# Tuning a nanobody against an acyl carrier protein

The target is an acyl carrier protein from Pseudomonadota, and the binder is a nanobody of 126 residues. Both are numbered sequentially along the chain, without an antibody numbering scheme.

Target sequence: MSTKLESEVISVVESALELKPGQLGAESKAEEIEKWDSLGQLSILVALDKLFDGKIATITDMAEADSMPRILAILRQHALI

Starting nanobody: QVQLQESGGGLVQAGGSLRLSCAASGNISSFISMGWYRQAPGKERELVASILIVGFTYYADSVKGRFTISRDNAKNTVYLQMNSLKPEDTAVYYCAAALRPGGSILRLEEEDVDYWGQGTQVTVSS

Predicted structure:
């Protein structure tokens, strides 16, 4: 496991949602993004879990984190960024 | 054709343990979510635990700390380790699986279940 940059997390979430570069930012919310639906949420969780070597699945609060601020806050709480 | 087959049920004394298994057969790729429901005589069927393909788990409050759900994605198999069993855990336990996510990411809701097992009896004697 390695510490990651916030920009890497944003890029991974953006790619998981099949968004173009620059369409996702640190303040983005699921309610504003059509592709961030239930399937999109699952895709984000899979991608983040892979990025962090399986650590994400142990963090229950992440399952329903539906905004970039929330995702980043949880990652900081667990010293993953 | 997909079939879910439970095993591991039976009679056990209070305080004891059982491990339930549920294997999926047929021509399937992967379930997004798998879980266990139970139904005691005269009661409504209730969600006991569920697990997402990525590993997130949900537990009913009544079983937290005593039951552990796990899955083997390569075998399309879900397990329920039941420790510190109580007479209140007596029920028929049903394996459940879903192919797609529902409105709740964490919980495998009954309306989202695509396949049910036939059930296995768990009886906990006092």
């Amino acid at each position: 496991m390695s510490t990651k940059l916030e920009s890497e997390v944003i890029s991974v979430v953006e790619s998981a949602l099949e968004l173009k570069p620059g369409q996702l930012g640190a303040e983005s919310k699921a309610e504003e993004i059509e592709k961030w639906d239930s399937l999109g949420q699952l895709s984000i969780l899979v991608a983040l879990d892979k990025l962090f070597d399986g650590k994400i699945a142990t963090i229950t609060d992440m399952a329903e984190a539906d905004s970039m601020p929330r995702i980043l806050a949880i990652l900081r709480q667990h010293a993953l960024i | 054709q997909v079939q879910l087959q439970e095993s591991g049920g039976g009679l056990v004394q209070a305080g004891g343990s059982l491990r339930l298994s549920c294997a999926a057969s047929g021509n399937i790729s992967s379930f997004i979510s798998m879980g266990w429901y139970r139904q005691a005589p005269g009661k409504e069927r209730e969600l006991v635990a569920s697990i997402l393909i990525v590993g997130f788990t949900y537990y009913a409050d009544s079983v937290k700390g005593r039951f552990t759900i796990s899955r083997d994605n390569a075998k399309n198999t879900v397990y329920l380790q039941m420790n510190s069993l109580k007479p209140e855990d007596t029920a028929v336990y049903y394996c459940a699986a879903a192919l797609r996510p529902g409105g709740s990411i964490l919980r495998l809701e009954e309306e989202d279940v695509d396949y049910w097992g036939q059930g296995t009896q768990v009886t906990v004697s006092s």

Every structure and every shift in binding described here comes from computation, with no measurement to confirm it.

The starting design sits on a largely helical face of the target, using all three of its binding loops. From CDR1, Ile32 touches the target's Leu42. In CDR2, Val54 rests against Val46 and Asp49, while Phe56 spreads over Leu45, Ile56, Ala57, Thr60, Met62 and Ala63. In CDR3, Pro101 lies on Ser38 and Leu39, the backbone of Gly102 hydrogen-bonds to Ser38, and Ile105 meets Ser38 and Gln41.

Each trial mutates the template, meaning the best design so far, and is compared with it.

## Trial 1: P101H

With P101H in CDR3, the nanobody is predicted to bind worse. Pro101 sits against the target's Ser38 and Leu39, but the histidine variant has no reliable placement, so its contacts are unknown. Proline offers a compact nonpolar ring and restrains the backbone, and histidine may be a poor substitute on both counts.

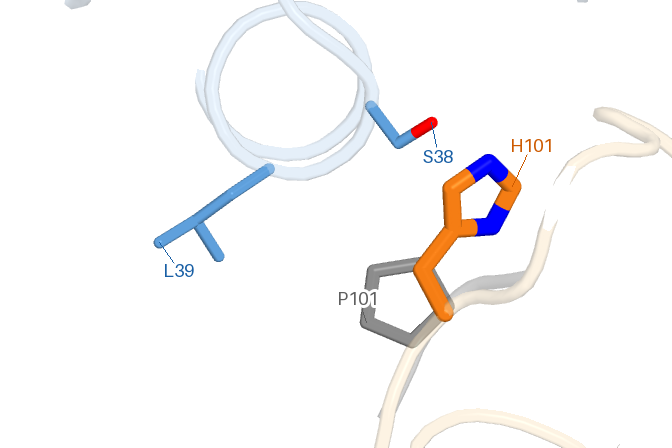
P101H laid onto the template's pose near target Ser38 and Leu39, with the old side chain gray, the new one orange and target residues blue. In every panel, a dashed line is a polar contact in that particular model; the text follows the consensus of the predictions, so the two can differ.

## Trial 2: I32E and G102P

The predicted effect of pairing I32E in CDR1 with G102P in CDR3 is negative, and the model is unsure how this variant docks. Glutamate puts a charge where Ile32 touched the target's nonpolar Leu42. Proline restricts the backbone and lacks an amide hydrogen, which could disturb Gly102's hydrogen bond to Ser38. Either mutation might be responsible.

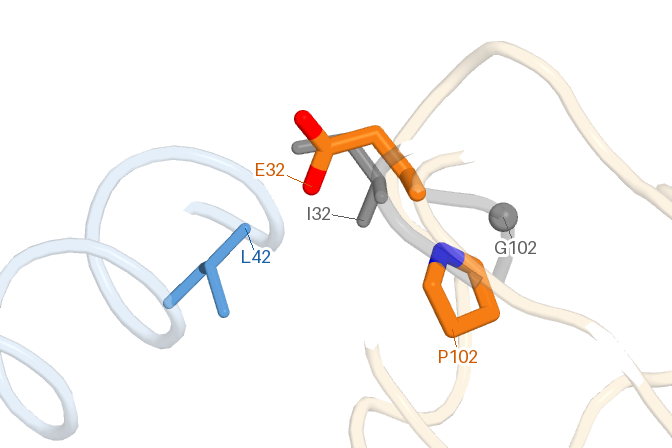
I32E and G102P, shown with target Leu42.

## Trial 3: V54T

V54T, in CDR2, makes the modelled interaction weaker. Val54 lies against the target's Val46 and Asp49, whereas the variant finds no dependable pose. Threonine has nearly valine's shape, with a hydroxyl replacing a methyl, so this spot probably prefers a nonpolar surface despite the nearby aspartate.

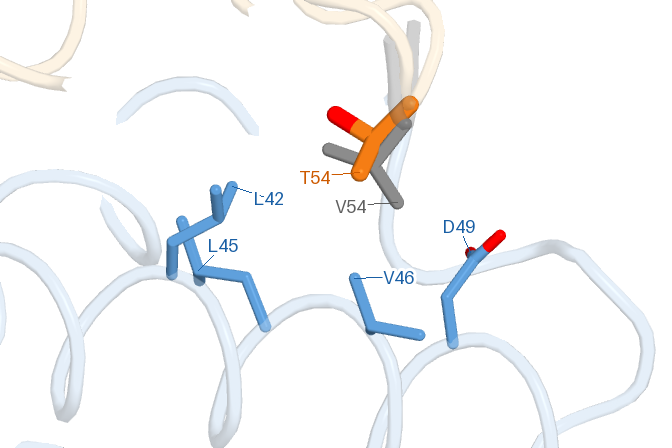
V54T beside target Leu42, Leu45, Val46 and Asp49.

## Trial 4: F56M

Predicted affinity increases with F56M in CDR2. Methionine keeps the contacts with the target's Ala57, Thr60 and Ala63, and gives up those with Leu45, Ile56 and Met62. A flexible chain may settle here more comfortably than a rigid ring, though the contacts alone do not explain the gain. F56M joins the template.

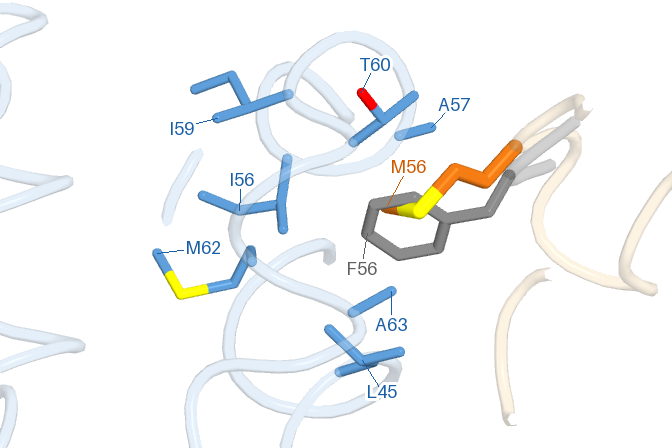
F56M with target Leu45, Ile56, Ala57, Ile59, Thr60, Met62 and Ala63.

## Trial 5: I105V and L106M

Combining I105V and L106M in CDR3 gives a design predicted to bind worse, with an uncertain pose. In the template, Ile105 touches the target's Ser38 and Gln41, and Leu106 touches Thr60 and Ala63. Valine shortens the first side chain and methionine makes the second more flexible. Either could loosen the fit, and this trial cannot separate them.

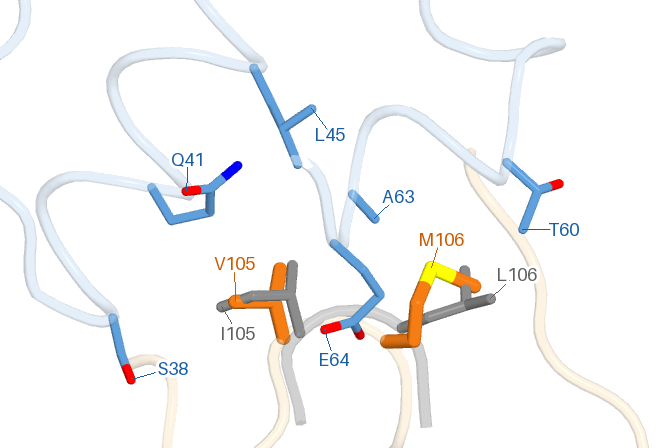
I105V and L106M near target Ser38, Gln41, Leu45, Thr60, Ala63 and Glu64.

## Trial 6: S33N and I105L

With S33N in CDR1 and I105L in CDR3, the modelled interaction gets stronger. Position 33 has no lasting contact with the target before or after. At 105, leucine leaves Ser38, keeps Gln41 and reaches the nonpolar Leu42 and Leu45, perhaps because it branches farther from the backbone than isoleucine.

That packing is a plausible explanation, but an indirect contribution from Asn33 cannot be excluded. Both mutations are carried forward.

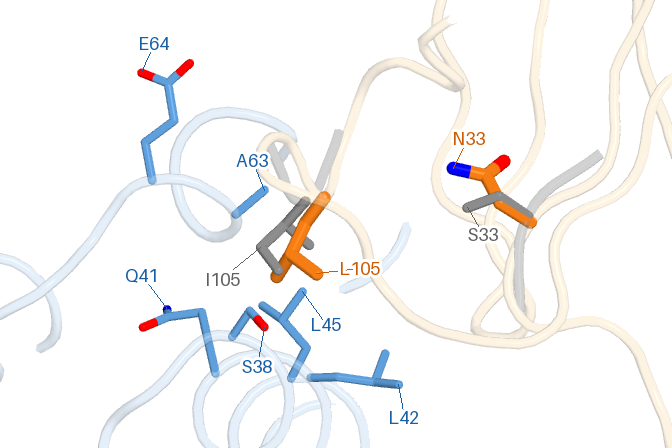
S33N and I105L, with target Ser38, Gln41, Leu42, Leu45, Ala63 and Glu64.

## Trial 7: M56Q and T57Y

Making M56Q and T57Y together in CDR2 decreases predicted affinity sharply and leaves the docking unresolved. Met56 lies on the target's Ala57, Thr60 and Ala63, while Thr57 only grazes Thr60. Glutamine brings a polar amide to a mostly nonpolar patch, and tyrosine adds bulk next door. Either change, or both, could account for the loss.

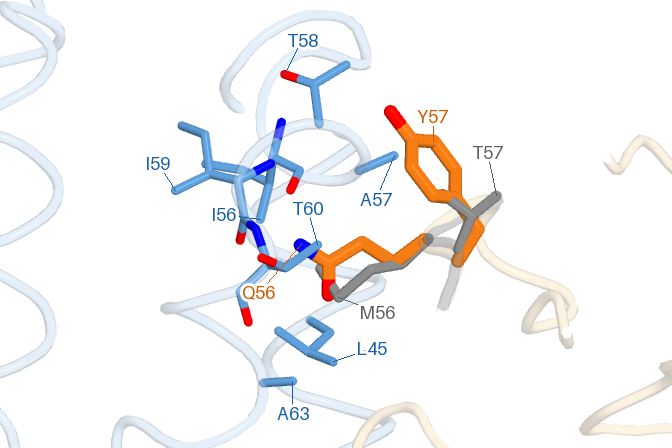
M56Q and T57Y overlaid on the template's pose, with target Leu45, Ile56, Ala57, Thr58, Ile59, Thr60 and Ala63.

## Trial 8: V54Y and L106T

V54Y in CDR2 plus L106T in CDR3 has a strongly negative predicted effect, and no trustworthy pose emerges. In this template, Val54 touches the target's Asp49 and Leu106 touches Thr60. Tyrosine may be too large for the first site, while threonine offers less nonpolar surface at the second. Their individual effects remain unknown.

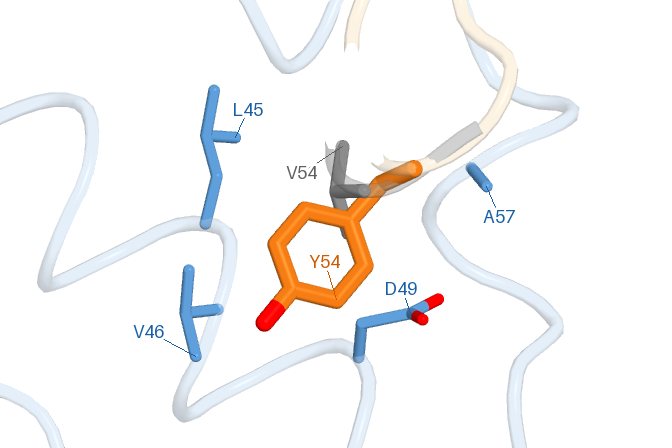
V54Y and L106T, in a view showing target Leu45, Val46, Asp49 and Ala57.

## Trial 9: P101H

On the updated template, P101H is predicted to bind far worse. As in trial 1, replacing the CDR3 proline that rests on the target's Ser38 and Leu39 leaves the model unable to place the nanobody with confidence. Seeing this in two backgrounds suggests a local requirement that the gains elsewhere do not relieve.

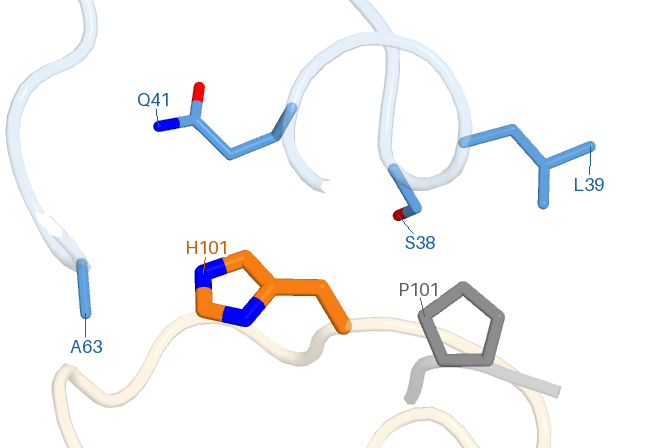
P101H with target Ser38, Leu39, Gln41 and Ala63.

## Trial 10: P101I

The modelled interaction becomes much weaker with P101I. Isoleucine is nonpolar and might seem suited to proline's place beside the target's Ser38 and Leu39, yet its pose is also uncertain. Histidine's polarity is therefore unlikely to be the whole story. Proline's shape, or its hold on the CDR3 backbone, probably matters.

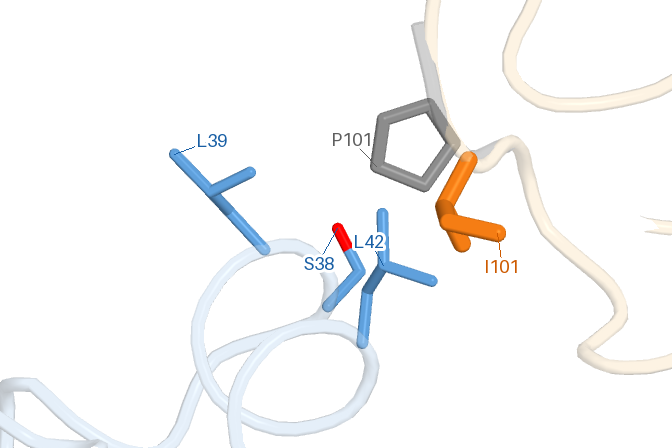
P101I superimposed on the template's pose, next to target Ser38, Leu39 and Leu42.

## Trial 11: L105M

L105M in CDR3 leaves predicted affinity about the same. Methionine retains leucine's contacts with the target's Gln41, Leu42 and Leu45, adds Ser38 and Ala63, and makes a backbone hydrogen bond to Glu64. The binder's Met56 also picks up the target's Ile56.

The extra contacts bring no clear predicted benefit, possibly because ordering a flexible side chain has a cost. The template keeps Leu105.

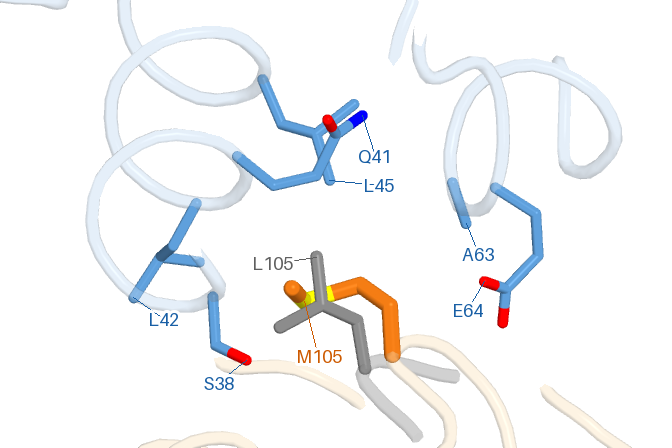
L105M among target Ser38, Gln41, Leu42, Leu45, Ala63 and Glu64.

## Trial 12: V54I

With V54I in CDR2, predicted affinity increases substantially. Val54 touches only the target's Asp49 in this template, whereas isoleucine reaches Val46 and Ala57 as well. It preserves valine's branch at the beta carbon, next to the backbone, and adds one carbon that appears to fill space between those nonpolar residues. V54I enters the template.

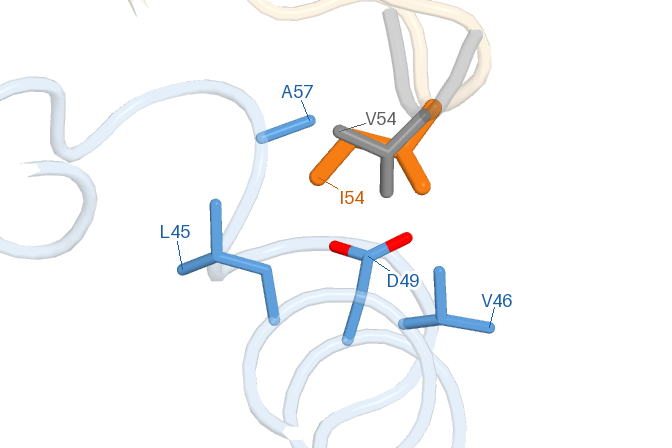
V54I beside target Leu45, Val46, Asp49 and Ala57.

## Trial 13: L105W

The predicted effect of L105W is strongly negative. Leu105 fits against the target's Gln41, Leu42 and Leu45, but the tryptophan variant cannot be positioned reliably. Since flexible methionine is tolerated at this CDR3 site, the likely difficulty is the size and rigidity of the indole ring.

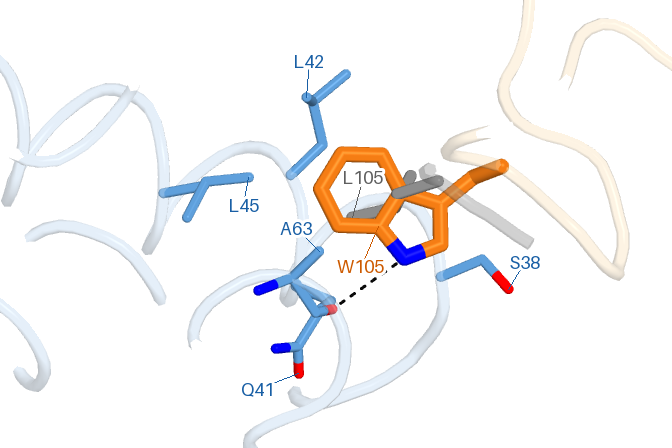
L105W with target Ser38, Gln41, Leu42, Leu45 and Ala63.

## Trial 14: I54L

I54L yields a nanobody predicted to bind much worse. Leucine keeps the target's Asp49 but trades Val46 and Ala57 for Leu45. Other binder contacts shift too: Met56 gains Leu45 and Ile56 but loses Thr60, Leu106 gains Ala63, and Pro101 loses Leu42.

Leucine and isoleucine are isomers, so this points to shape. Moving the branch outward seems to spoil the CDR2 fit and disturb the wider interface.

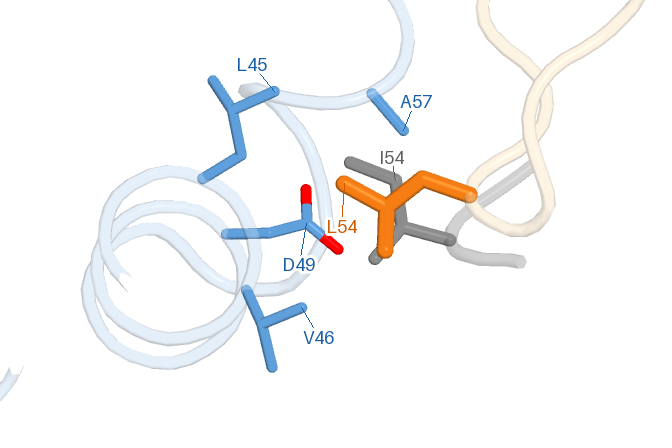
I54L next to target Leu45, Val46, Asp49 and Ala57.

## Trial 15: P101F

Predicted affinity decreases steeply with P101F. Pro101 now touches the target's Ser38, Leu39 and Leu42, and phenylalanine holds on to Leu42 alone. The binder's Leu105 gains Ala63, evidently without making up the difference. As with histidine and isoleucine, a larger side chain seems unable to reproduce proline's close fit in CDR3.

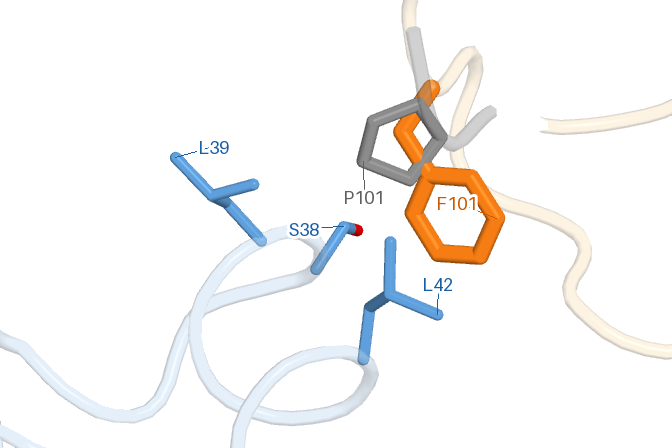
P101F near target Ser38, Leu39 and Leu42.

## Trial 16: L105G

L105G makes the modelled interaction far weaker and leaves the binding pose in doubt. Glycine removes the side chain that covered the target's Gln41, Leu42 and Leu45, and may also make CDR3 floppier. Together with the tryptophan and methionine results, this suggests a site that needs filling with a medium-sized group.

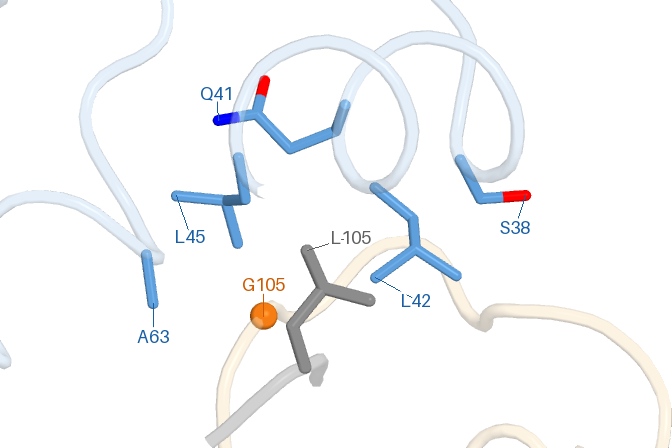
L105G with target Ser38, Gln41, Leu42, Leu45 and Ala63.

## Trial 17: I32F

With I32F in CDR1, the design is predicted to bind far worse. Phenylalanine touches the target's Leu42 just as isoleucine does, so the contacts do not explain the drop. The broader ring may sit awkwardly there, and the template keeps Ile32.

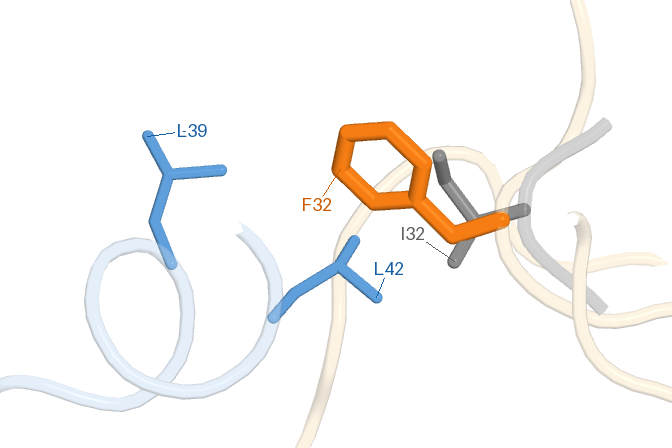
I32F beside target Leu39 and Leu42.

## The resulting design

The best design is the one from trial 12, carrying S33N, V54I, F56M and I105L. It is predicted to bind far better than the starting nanobody, and its interface is modelled with confidence.

Final sequence: QVQLQESGGGLVQAGGSLRLSCAASGNISSFINMGWYRQAPGKERELVASILIIGMTYYADSVKGRFTISRDNAKNTVYLQMNSLKPEDTAVYYCAAALRPGGSLLRLEEEDVDYWGQGTQVTVSS

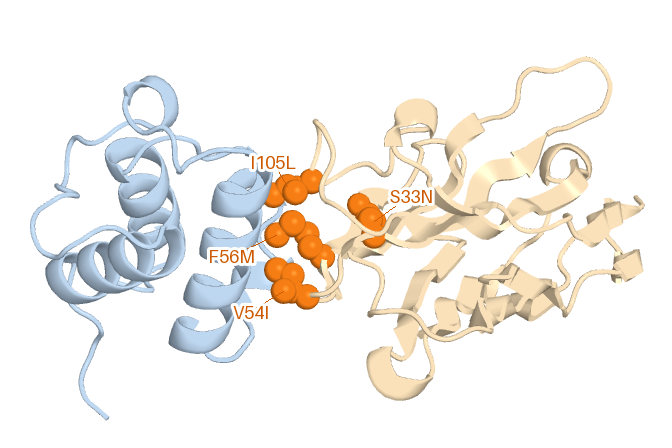
The whole final complex, with the target pale blue, the binder pale orange and side chains that differ from the start as orange spheres.

## What this target wants from a binder

The predictions favor medium-sized nonpolar side chains closely matched to the target's helical face. In CDR2, they prefer isoleucine at 54, against the target's Val46, Asp49 and Ala57. Valine does less well, and threonine and leucine each lose ground. At 56, methionine is favored over phenylalanine for lying on Ala57 and Thr60.

In CDR3, the predictions favor proline at 101, on the target's Ser38, Leu39 and Leu42, over every replacement tried. Position 105 suits leucine or methionine across Gln41, Leu42 and Leu45, with tryptophan and glycine both disfavored. In CDR1, isoleucine at 32 is preferred to phenylalanine against Leu42.

The binder's Gly102, hydrogen-bonded to Ser38, and Leu106, resting on Thr60, are reasonable to keep, although they were only changed in paired mutations. Asn33 has no demonstrated role of its own.

Overall, the predictions argue against putting bulky rings or polar groups at the nonpolar contact positions, and against choosing a side chain merely because it touches more of the target.